# Editing an antibody Fv against a winged helix-turn-helix protein

The binder covered a compact surface on a winged helix-turn-helix domain-containing protein from Bacteroidota: the end of one helix, the following loop, part of the next helix and the C-terminal residues.

Target: MLKEKAGVIAGNIWNALNETEGMTAKQLKKATKLVDKDLFLGLGWLLREDKVSAEEVEGELFIKLI

Starting Fv: VH: QVQLVQSGAEVKKPGSSVKVSCKASGGIFLVYTISWVRQAPGQGLEWMGWIKIIEDTANYAQKFQGRVIITADESSNTAYMELNSLKSEDTAVYYCAKESRRYRDGSRRSSIRPLAIWGQGTMVTVSS VL: DIVLTQTPLSLPVSLGDQASISCRSSQSLVDSNGNTYLHWYLQKPGQSPKLLIYKVSNRASGVPDRFSGSGSGTDFTLKISRVEAEDLGVYFCSQTIDPPPYTFGAGTKLELK

Predicted structure:
Amino acid sequence: MLKEKAGVIAGNIWNALNETEGMTAKQLKKATKLVDKDLFLGLGWLLREDKVSAEEVEGELFIKLI
Amino acid sequence: QVQLVQSGAEVKKPGSSVKVSCKASGGIFLVYTISWVRQAPGQGLEWMGWIKIIEDTANYAQKFQGRVIITADESSNTAYMELNSLKSEDTAVYYCAKESRRYRDGSRRSSIRPLAIWGQGTMVTVSS
Amino acid sequence: DIVLTQTPLSLPVSLGDQASISCRSSQSLVDSNGNTYLHWYLQKPGQSPKLLIYKVSNRASGVPDRFSGSGSGTDFTLKISRVEAEDLGVYFCSQTIDPPPYTFGAGTKLELK
Repeated sequence: MLKEKAGVIAGNIWNALNETEGMTAKQLKKATKLVDKDLFLGLGWLLREDKVSAEEVEGELFIKLI
Repeated sequence: QVQLVQSGAEVKKPGSSVKVSCKASGGIFLVYTISWVRQAPGQGLEWMGWIKIIEDTANYAQKFQGRVIITADESSNTAYMELNSLKSEDTAVYYCAKESRRYRDGSRRSSIRPLAIWGQGTMVTVSS
Repeated sequence: DIVLTQTPLSLPVSLGDQASISCRSSQSLVDSNGNTYLHWYLQKPGQSPKLLIYKVSNRASGVPDRFSGSGSGTDFTLKISRVEAEDLGVYFCSQTIDPPPYTFGAGTKLELK
């Protein structure tokens, strides 16, 4: 189920971010081993829940826990 | 659940080098910050430096600048501390420690940053 | 470098006593977000340091509630309400505020009279 998959992915992203003060989307893909579509699926979940902030810095997305 | 396991004790001569390993398990090594801290016999704790693995950056205490190299190998989940030009006063137990950066206080924006998980220590003896 | 001054350096106690250990920092440990990066560790003989208290007053997982931390800015205190045999050892305060280096107090040895 896509909803269950999205929740699991969101949890994985949260756990990676929890060890840092933020990272780029590229770094987060490397840490979680996610492809782009799954990364943004999980990020969408976390953004909707107000768990992360995402800012574009010089053409690259920077994500951190809020 | 995170564990840090260090390499075994070493006996070295003055002027030589030592490289201590610190293998991590139970988490995502790539996102760790690993510090190295030493303790001479009967003495207190002395921070030597850290590596932020995702950023591939290291920072060293001024006292060790030029003698210490801290690195990480992502494929083996292992951090290393190499200390060069050893002297007898470098005789100490060397610890690796993982910094915790999680929000723990009910505040989503709080950083916590203690050295929360420690390796078992590696005794390095420098004697002629 | 930030200097942490612990007092006393040796604290003889009887079991059941209250114990109090002071840590004074040479400069504020409060960052721009209001976080205070002062932590306490216990090192028992032959062991690695173990985290007791982080960010002044928060007990680490599994730490009994007889341990409490307090303080602000530059002056911090660790208290043990009723000392037990397992509490004996060396206590260190430590700071992890940016920029490095991280530093430790010289330690306080909690020992039986």

Structures and binding outcomes alike were computed from models, and none was measured. Numbering is sequential along each chain. Binder residues carry VH or VL, and unlabelled residues belong to the target. Each trial was compared with the reference, the best design up to that point.

## 1. VH V31I/R101D

VH V31, in CDR-H1, rested against E19, while VH R101, in CDR-H3, touched T20 and formed a salt bridge with E21. With these edits, predicted affinity fell sharply. No reliable pose emerged. Aspartate near the acidic E19 and E21 plausibly caused repulsion, although neither edit was tested alone.

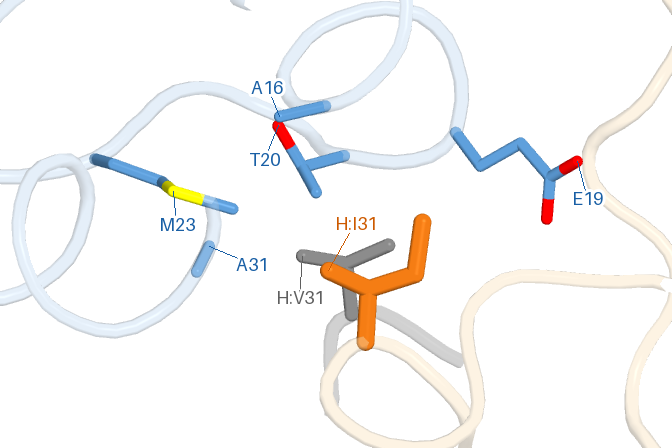
VH V31I near A16, E19 and T20, with the old side chain gray, the new one orange and target residues blue. These views use one predicted model apiece and draw its polar contacts as dashes; only those that persist from model to model count as bonds in the text.

## 2. VH V31L/K98N

VH V31 touched E19, and VH K98, in CDR-H3, formed a salt bridge with it. The pair of edits yielded a much looser predicted binder, which could not be placed with confidence. Neutral asparagine cannot keep that bridge, and the larger leucine may also have fitted poorly.

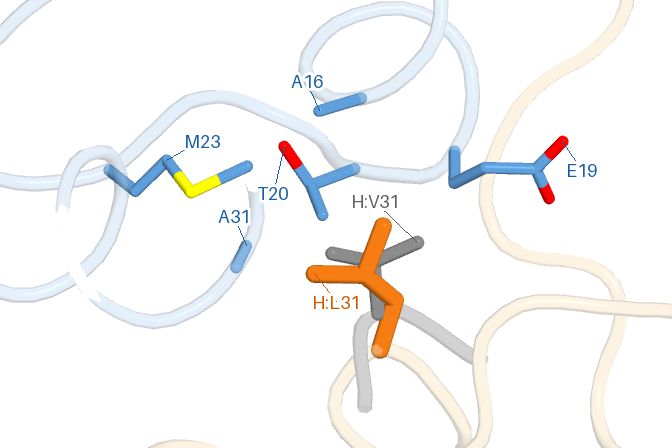
VH V31L beside A16, E19 and T20.

## 3. VH V31I/R102Y

VH V31 lay against E19, and VH R102, in CDR-H3, against N18. In predicted binding, the advantage went to the reference. The isoleucine reached A16, E19 and T20, and the tyrosine hydrogen-bonded to E21. However, the pose shifted, and E19 lost both VH Y32 and its bridge to VH K98, which probably outweighed the gains.

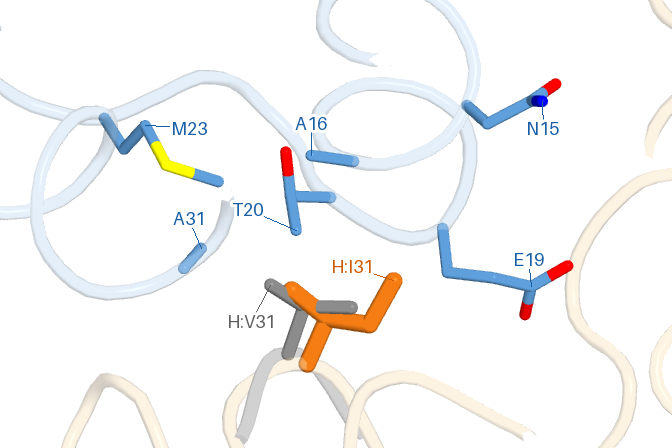
VH V31I among A16, E19, T20 and M23.

## 4. VH K98R/R101H

VH K98 and VH R101 formed salt bridges with E19 and E21, respectively. Relative to the reference, the edits made the predicted interaction weaker. Arginine preserved the E19 bridge, but histidine offered E21 a hydrogen bond instead, and VH Y32 left E19. A mostly neutral histidine probably suited this acidic patch less well.

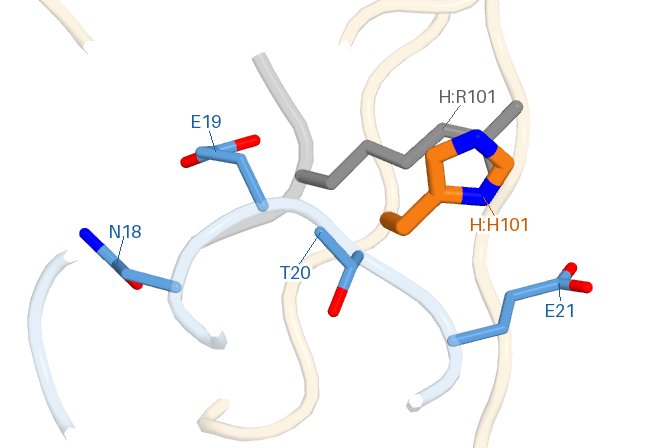
VH R101H near E19, T20 and E21.

## 5. VH R108K

VH R108, in CDR-H3, had no persistent target contact. For this variant, predicted affinity stayed about level. Lysine also stayed clear of the target, as might be expected of a charge-preserving swap outside the interface.

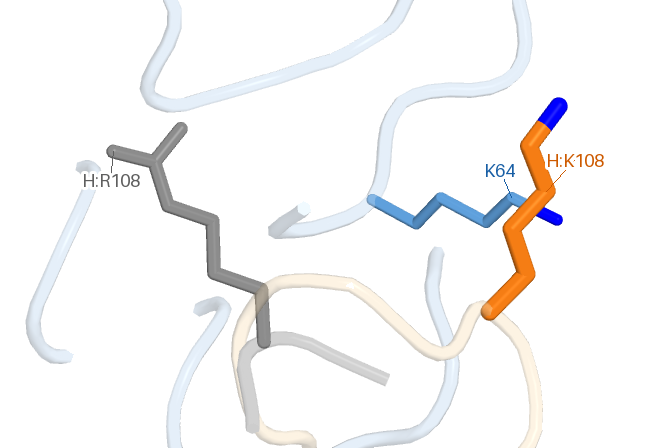
VH R108K near K64, with the old binder laid onto the new pose.

## 6. VH R102Q

VH R102 leaned against N18. With this single edit, predicted affinity rose, and the variant became the reference. Glutamine kept the N18 contact and hydrogen-bonded to the backbone of L17 and T20. VH R109 also gained a hydrogen bond to N18, and VH V31 reached A16. The shorter amide seemed well suited to the backbone groups exposed where the helix ends.

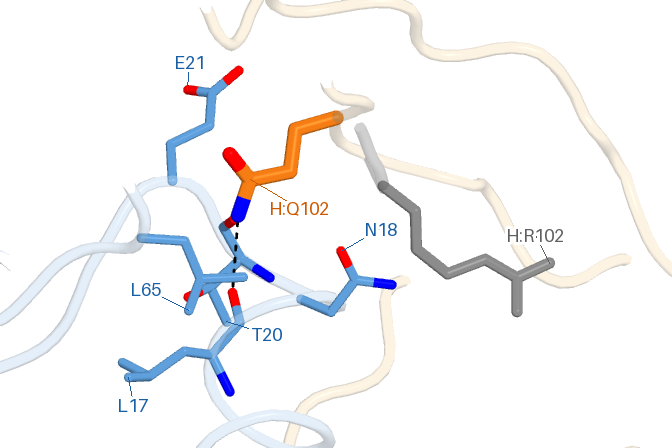
VH R102Q beside L17, N18 and T20.

## 7. VH I28L/R101Q

VH I28, in CDR-H1, contacted N15, A16 and A31, while VH R101 touched E19 and T20 and bridged to E21. The edits yielded a looser predicted binder. Leucine retained only A16, and glutamine lost the salt bridge. Poorer packing, the missing charge or both could have been responsible.

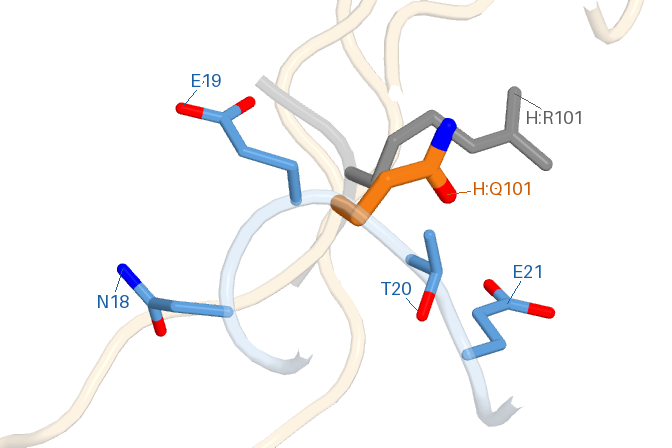
VH R101Q near E19, T20 and E21.

## 8. VH I53P/R104Q

VH I53, in CDR-H2, had no lasting target contact, and VH R104, in CDR-H3, hydrogen-bonded to the I66 backbone. Predicted binding favored the variant, so both edits were carried forward. Proline stayed off the target, glutamine only grazed W14, and VH R109 lost its own bond to the I66 backbone. These contacts did not explain the gain, though proline might have stiffened its loop.

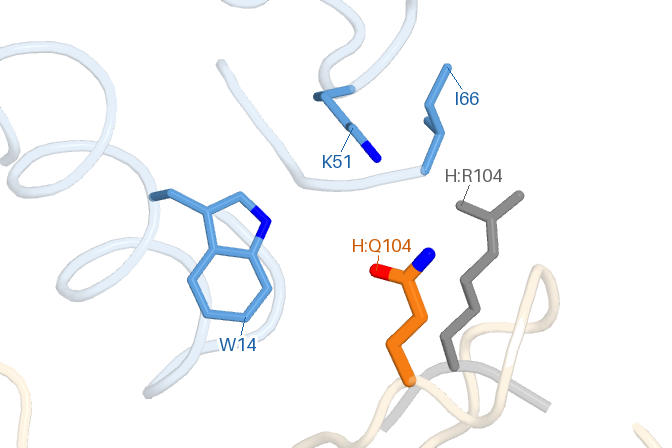
VH R104Q near W14, K51 and I66.

## 9. VL L29V

VL L29, in CDR-L1, lay away from the target. The edit left the predicted interaction neither clearly stronger nor weaker. Valine made no stable contact either, consistent with an interface built by VH.

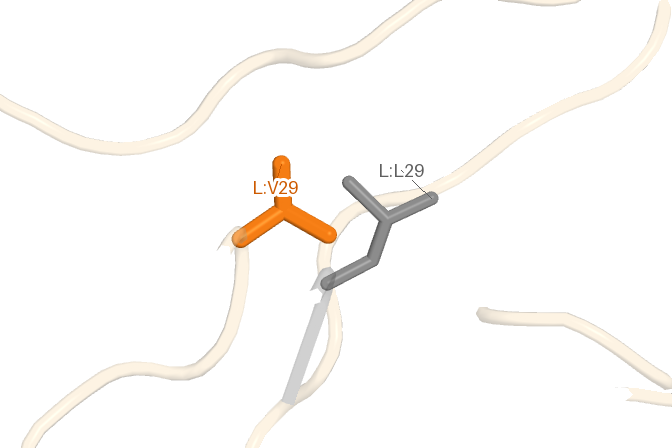
VL L29V, with no target residue close enough to be drawn.

## 10. VH E99R/R101K

VH E99, in CDR-H3, brushed E19, while VH R101 touched E19 and T20 and bridged to E21. Predicted affinity rose, and this variant became the reference. VH R99 took over the E21 bridge, VH K101 lay against E19, and VH Q102 gained hydrogen bonds from its backbone to N18. Replacing an acid with a base, while keeping VH position 101 positive, likely suited the target's glutamates, but the edits were not separated.

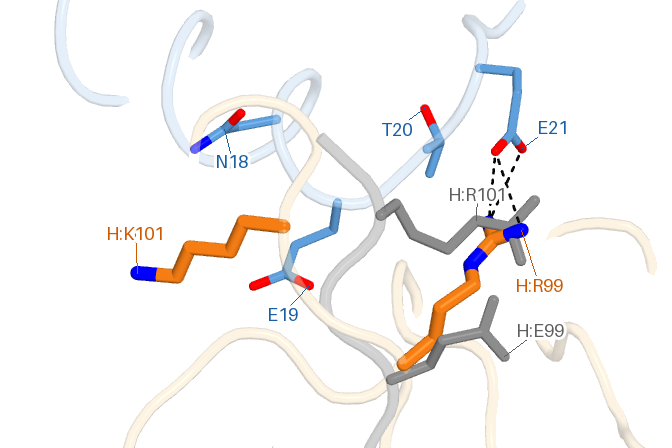
VH E99R/R101K near N18, E19, T20 and E21.

## 11. VH L30D/R113K

VH L30, in CDR-H1, nestled against K30 and A31, and VH R113, in CDR-H3, formed a salt bridge with E21. With these edits, predicted affinity dropped steeply, and no trustworthy pose was found. Aspartate may have been costly to bury against A31, or lysine may have lacked arginine's reach to E21.

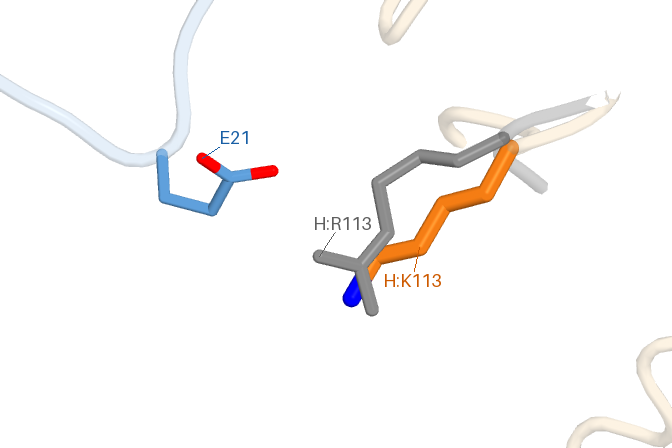
VH R113K near E21, with the variant laid onto the earlier design's pose.

## 12. VH Y103F/R109A

In CDR-H3, VH Y103 contacted W14, N18 and L65 and hydrogen-bonded to N18 and the I66 backbone, while VH R109 touched I66. The edits yielded a binder predicted to be roughly equivalent to the reference. Phenylalanine kept everything except the I66 bond, and alanine lost contact, suggesting that I66 contributed little.

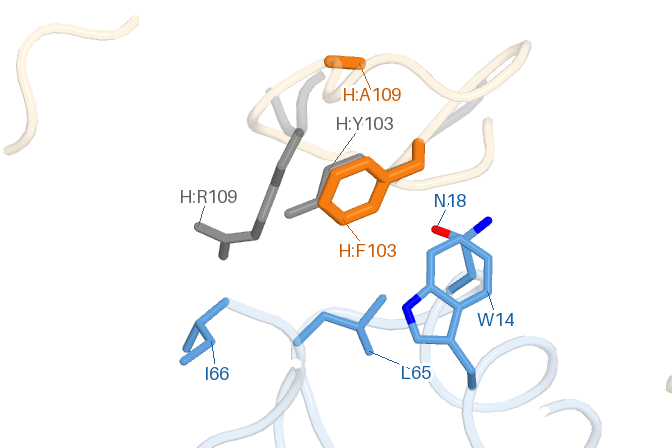
VH Y103F/R109A near W14, N18, L65 and I66.

## 13. VH Y32E/K101T

VH Y32, in CDR-H1, and VH K101 both lay against E19. In predicted binding, the reference held a large advantage. The variant had no dependable pose. Adding an acid and removing a base beside E19 probably made that region electrostatically unfavorable.

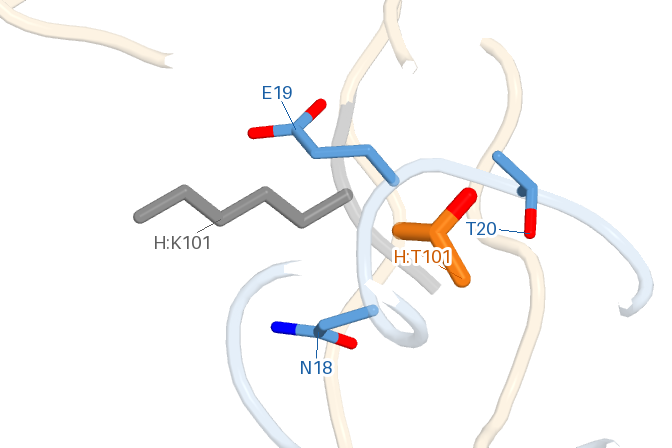
VH K101T near N18, E19 and T20, with the variant laid onto the earlier design's pose.

## 14. VH L30Y/Y103L

VH L30 contacted K30 and A31, while VH Y103 spanned W14, N18, L65 and I66. The edits left the predicted interaction about as strong as the reference's. The new tyrosine kept K30 and A31 and added Q27, whereas the new leucine scarcely reached N18. A gain may have offset a loss, or neither mattered much.

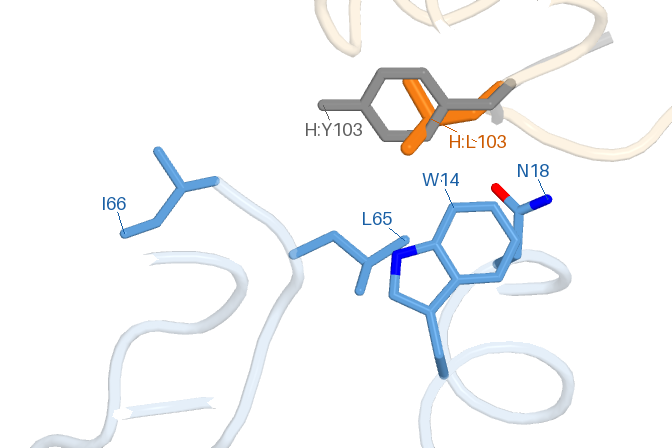
VH Y103L near W14, N18, L65 and I66.

## 15. VH I54M/Y103R

VH I54, in CDR-H2, touched Q27, and VH Y103 covered W14, N18, L65 and I66. Predicted affinity stayed roughly level. Methionine added A31, and arginine reproduced the tyrosine's contacts, so a ring appeared unnecessary there. The bridges from VH E74 to K30 and from VH R99 to E21 disappeared without an evident net cost.

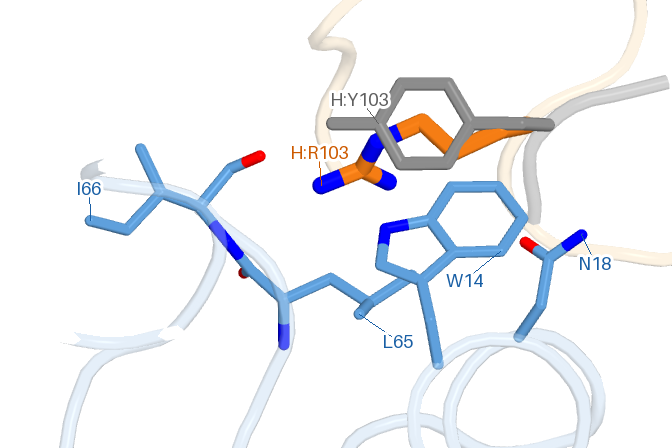
VH Y103R beside W14, N18, L65 and I66.

## 16. VH R99K/R113H

VH R99 and VH R113 each formed a salt bridge with E21. With these edits, predicted affinity fell sharply. Lysine only skimmed E19, histidine made no lasting contact, and VH Q102 lost part of its hold on N18 and T20. Losing both bridges may have unsettled CDR-H3, whereas losing that of VH R99 had been tolerated in trial 15.

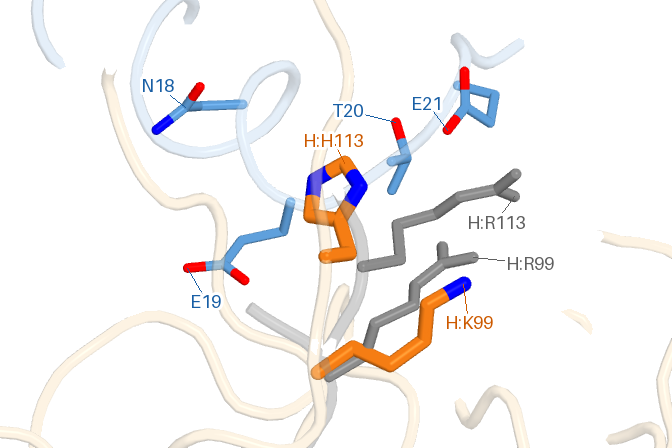
VH R99K/R113H near E19 and E21.

## 17. VH K52H/Y103L

VH K52, in CDR-H2, made marginal contact with E21, and VH Y103 lay across W14, N18, L65 and I66. The edits yielded a looser predicted binder. Neither new residue engaged the target, and VH Q102 lost a hydrogen bond to N18. Since VH Y103L was tolerated in trial 14, the cause may have been the lost charge near E21 or the absence of a compensating VH L30Y.

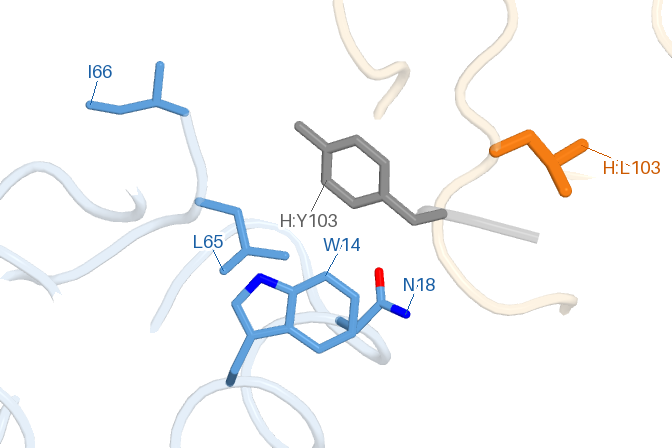
VH Y103L near W14, N18, L65 and I66.

## 18. VH Y32N/Q102Y

VH Y32 rested on E19, while VH Q102 hydrogen-bonded to N18 and the T20 backbone. Predicted binding strongly favored the reference. Asparagine hardly reached E19. The new tyrosine touched N18, T20 and E21 and kept the backbone pairing with N18, but lost the other hydrogen bonds. Both changes probably hurt, though their shares were unknown.

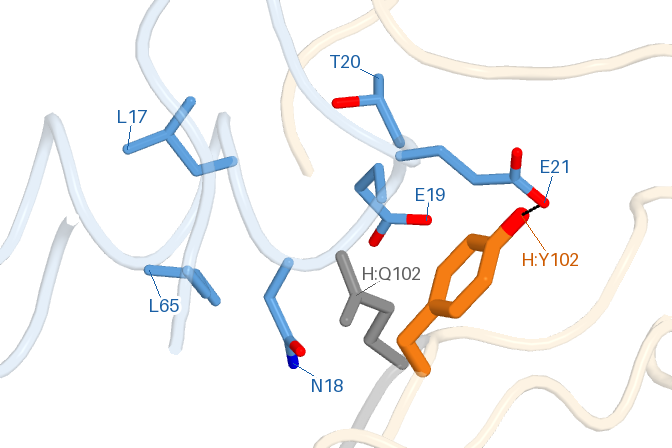
VH Q102Y among L17, N18, T20 and E21.

## The resulting design

The best design came from trial 10 and carried VH I53P/E99R/R101K/Q102/R104Q, the glutamine at 102 coming from VH R102Q. It had a confidently modelled interface and was predicted to bind far better than the start.

Final Fv: VH: QVQLVQSGAEVKKPGSSVKVSCKASGGIFLVYTISWVRQAPGQGLEWMGWIKPIEDTANYAQKFQGRVIITADESSNTAYMELNSLKSEDTAVYYCAKRSKQYQDGSRRSSIRPLAIWGQGTMVTVSS VL: DIVLTQTPLSLPVSLGDQASISCRSSQSLVDSNGNTYLHWYLQKPGQSPKLLIYKVSNRASGVPDRFSGSGSGTDFTLKISRVEAEDLGVYFCSQTIDPPPYTFGAGTKLELK

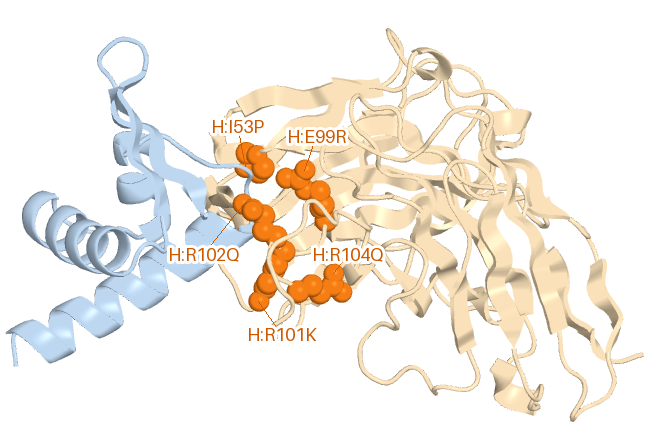
The whole final complex, with the target pale blue, the binder pale orange and side chains that differ from the start as orange spheres.

## What this target wants

The predictions favor positive charge around E19 and E21: lysine at VH 98 and 101, and arginine at VH 99 and 113. They also favor glutamine at VH 102, bonding to the backbone at the helix end, which was the only gain traced to a single edit.

Around this core, the models favor VH I28 and VH V31 against A16, VH Y32 against E19, and leucine or tyrosine at VH 30 against K30 and A31. VH 103 accepted tyrosine, phenylalanine or arginine over W14 and L65, while VH 108, VH 109 and VL 29 tolerated the replacements tried.

The predictions disfavor acids at VH 30, 32 and 101, loss of positive charge near the glutamates, larger side chains at VH 31, and tyrosine at VH 102. Because these warnings came from paired edits, each individual assignment remains an inference.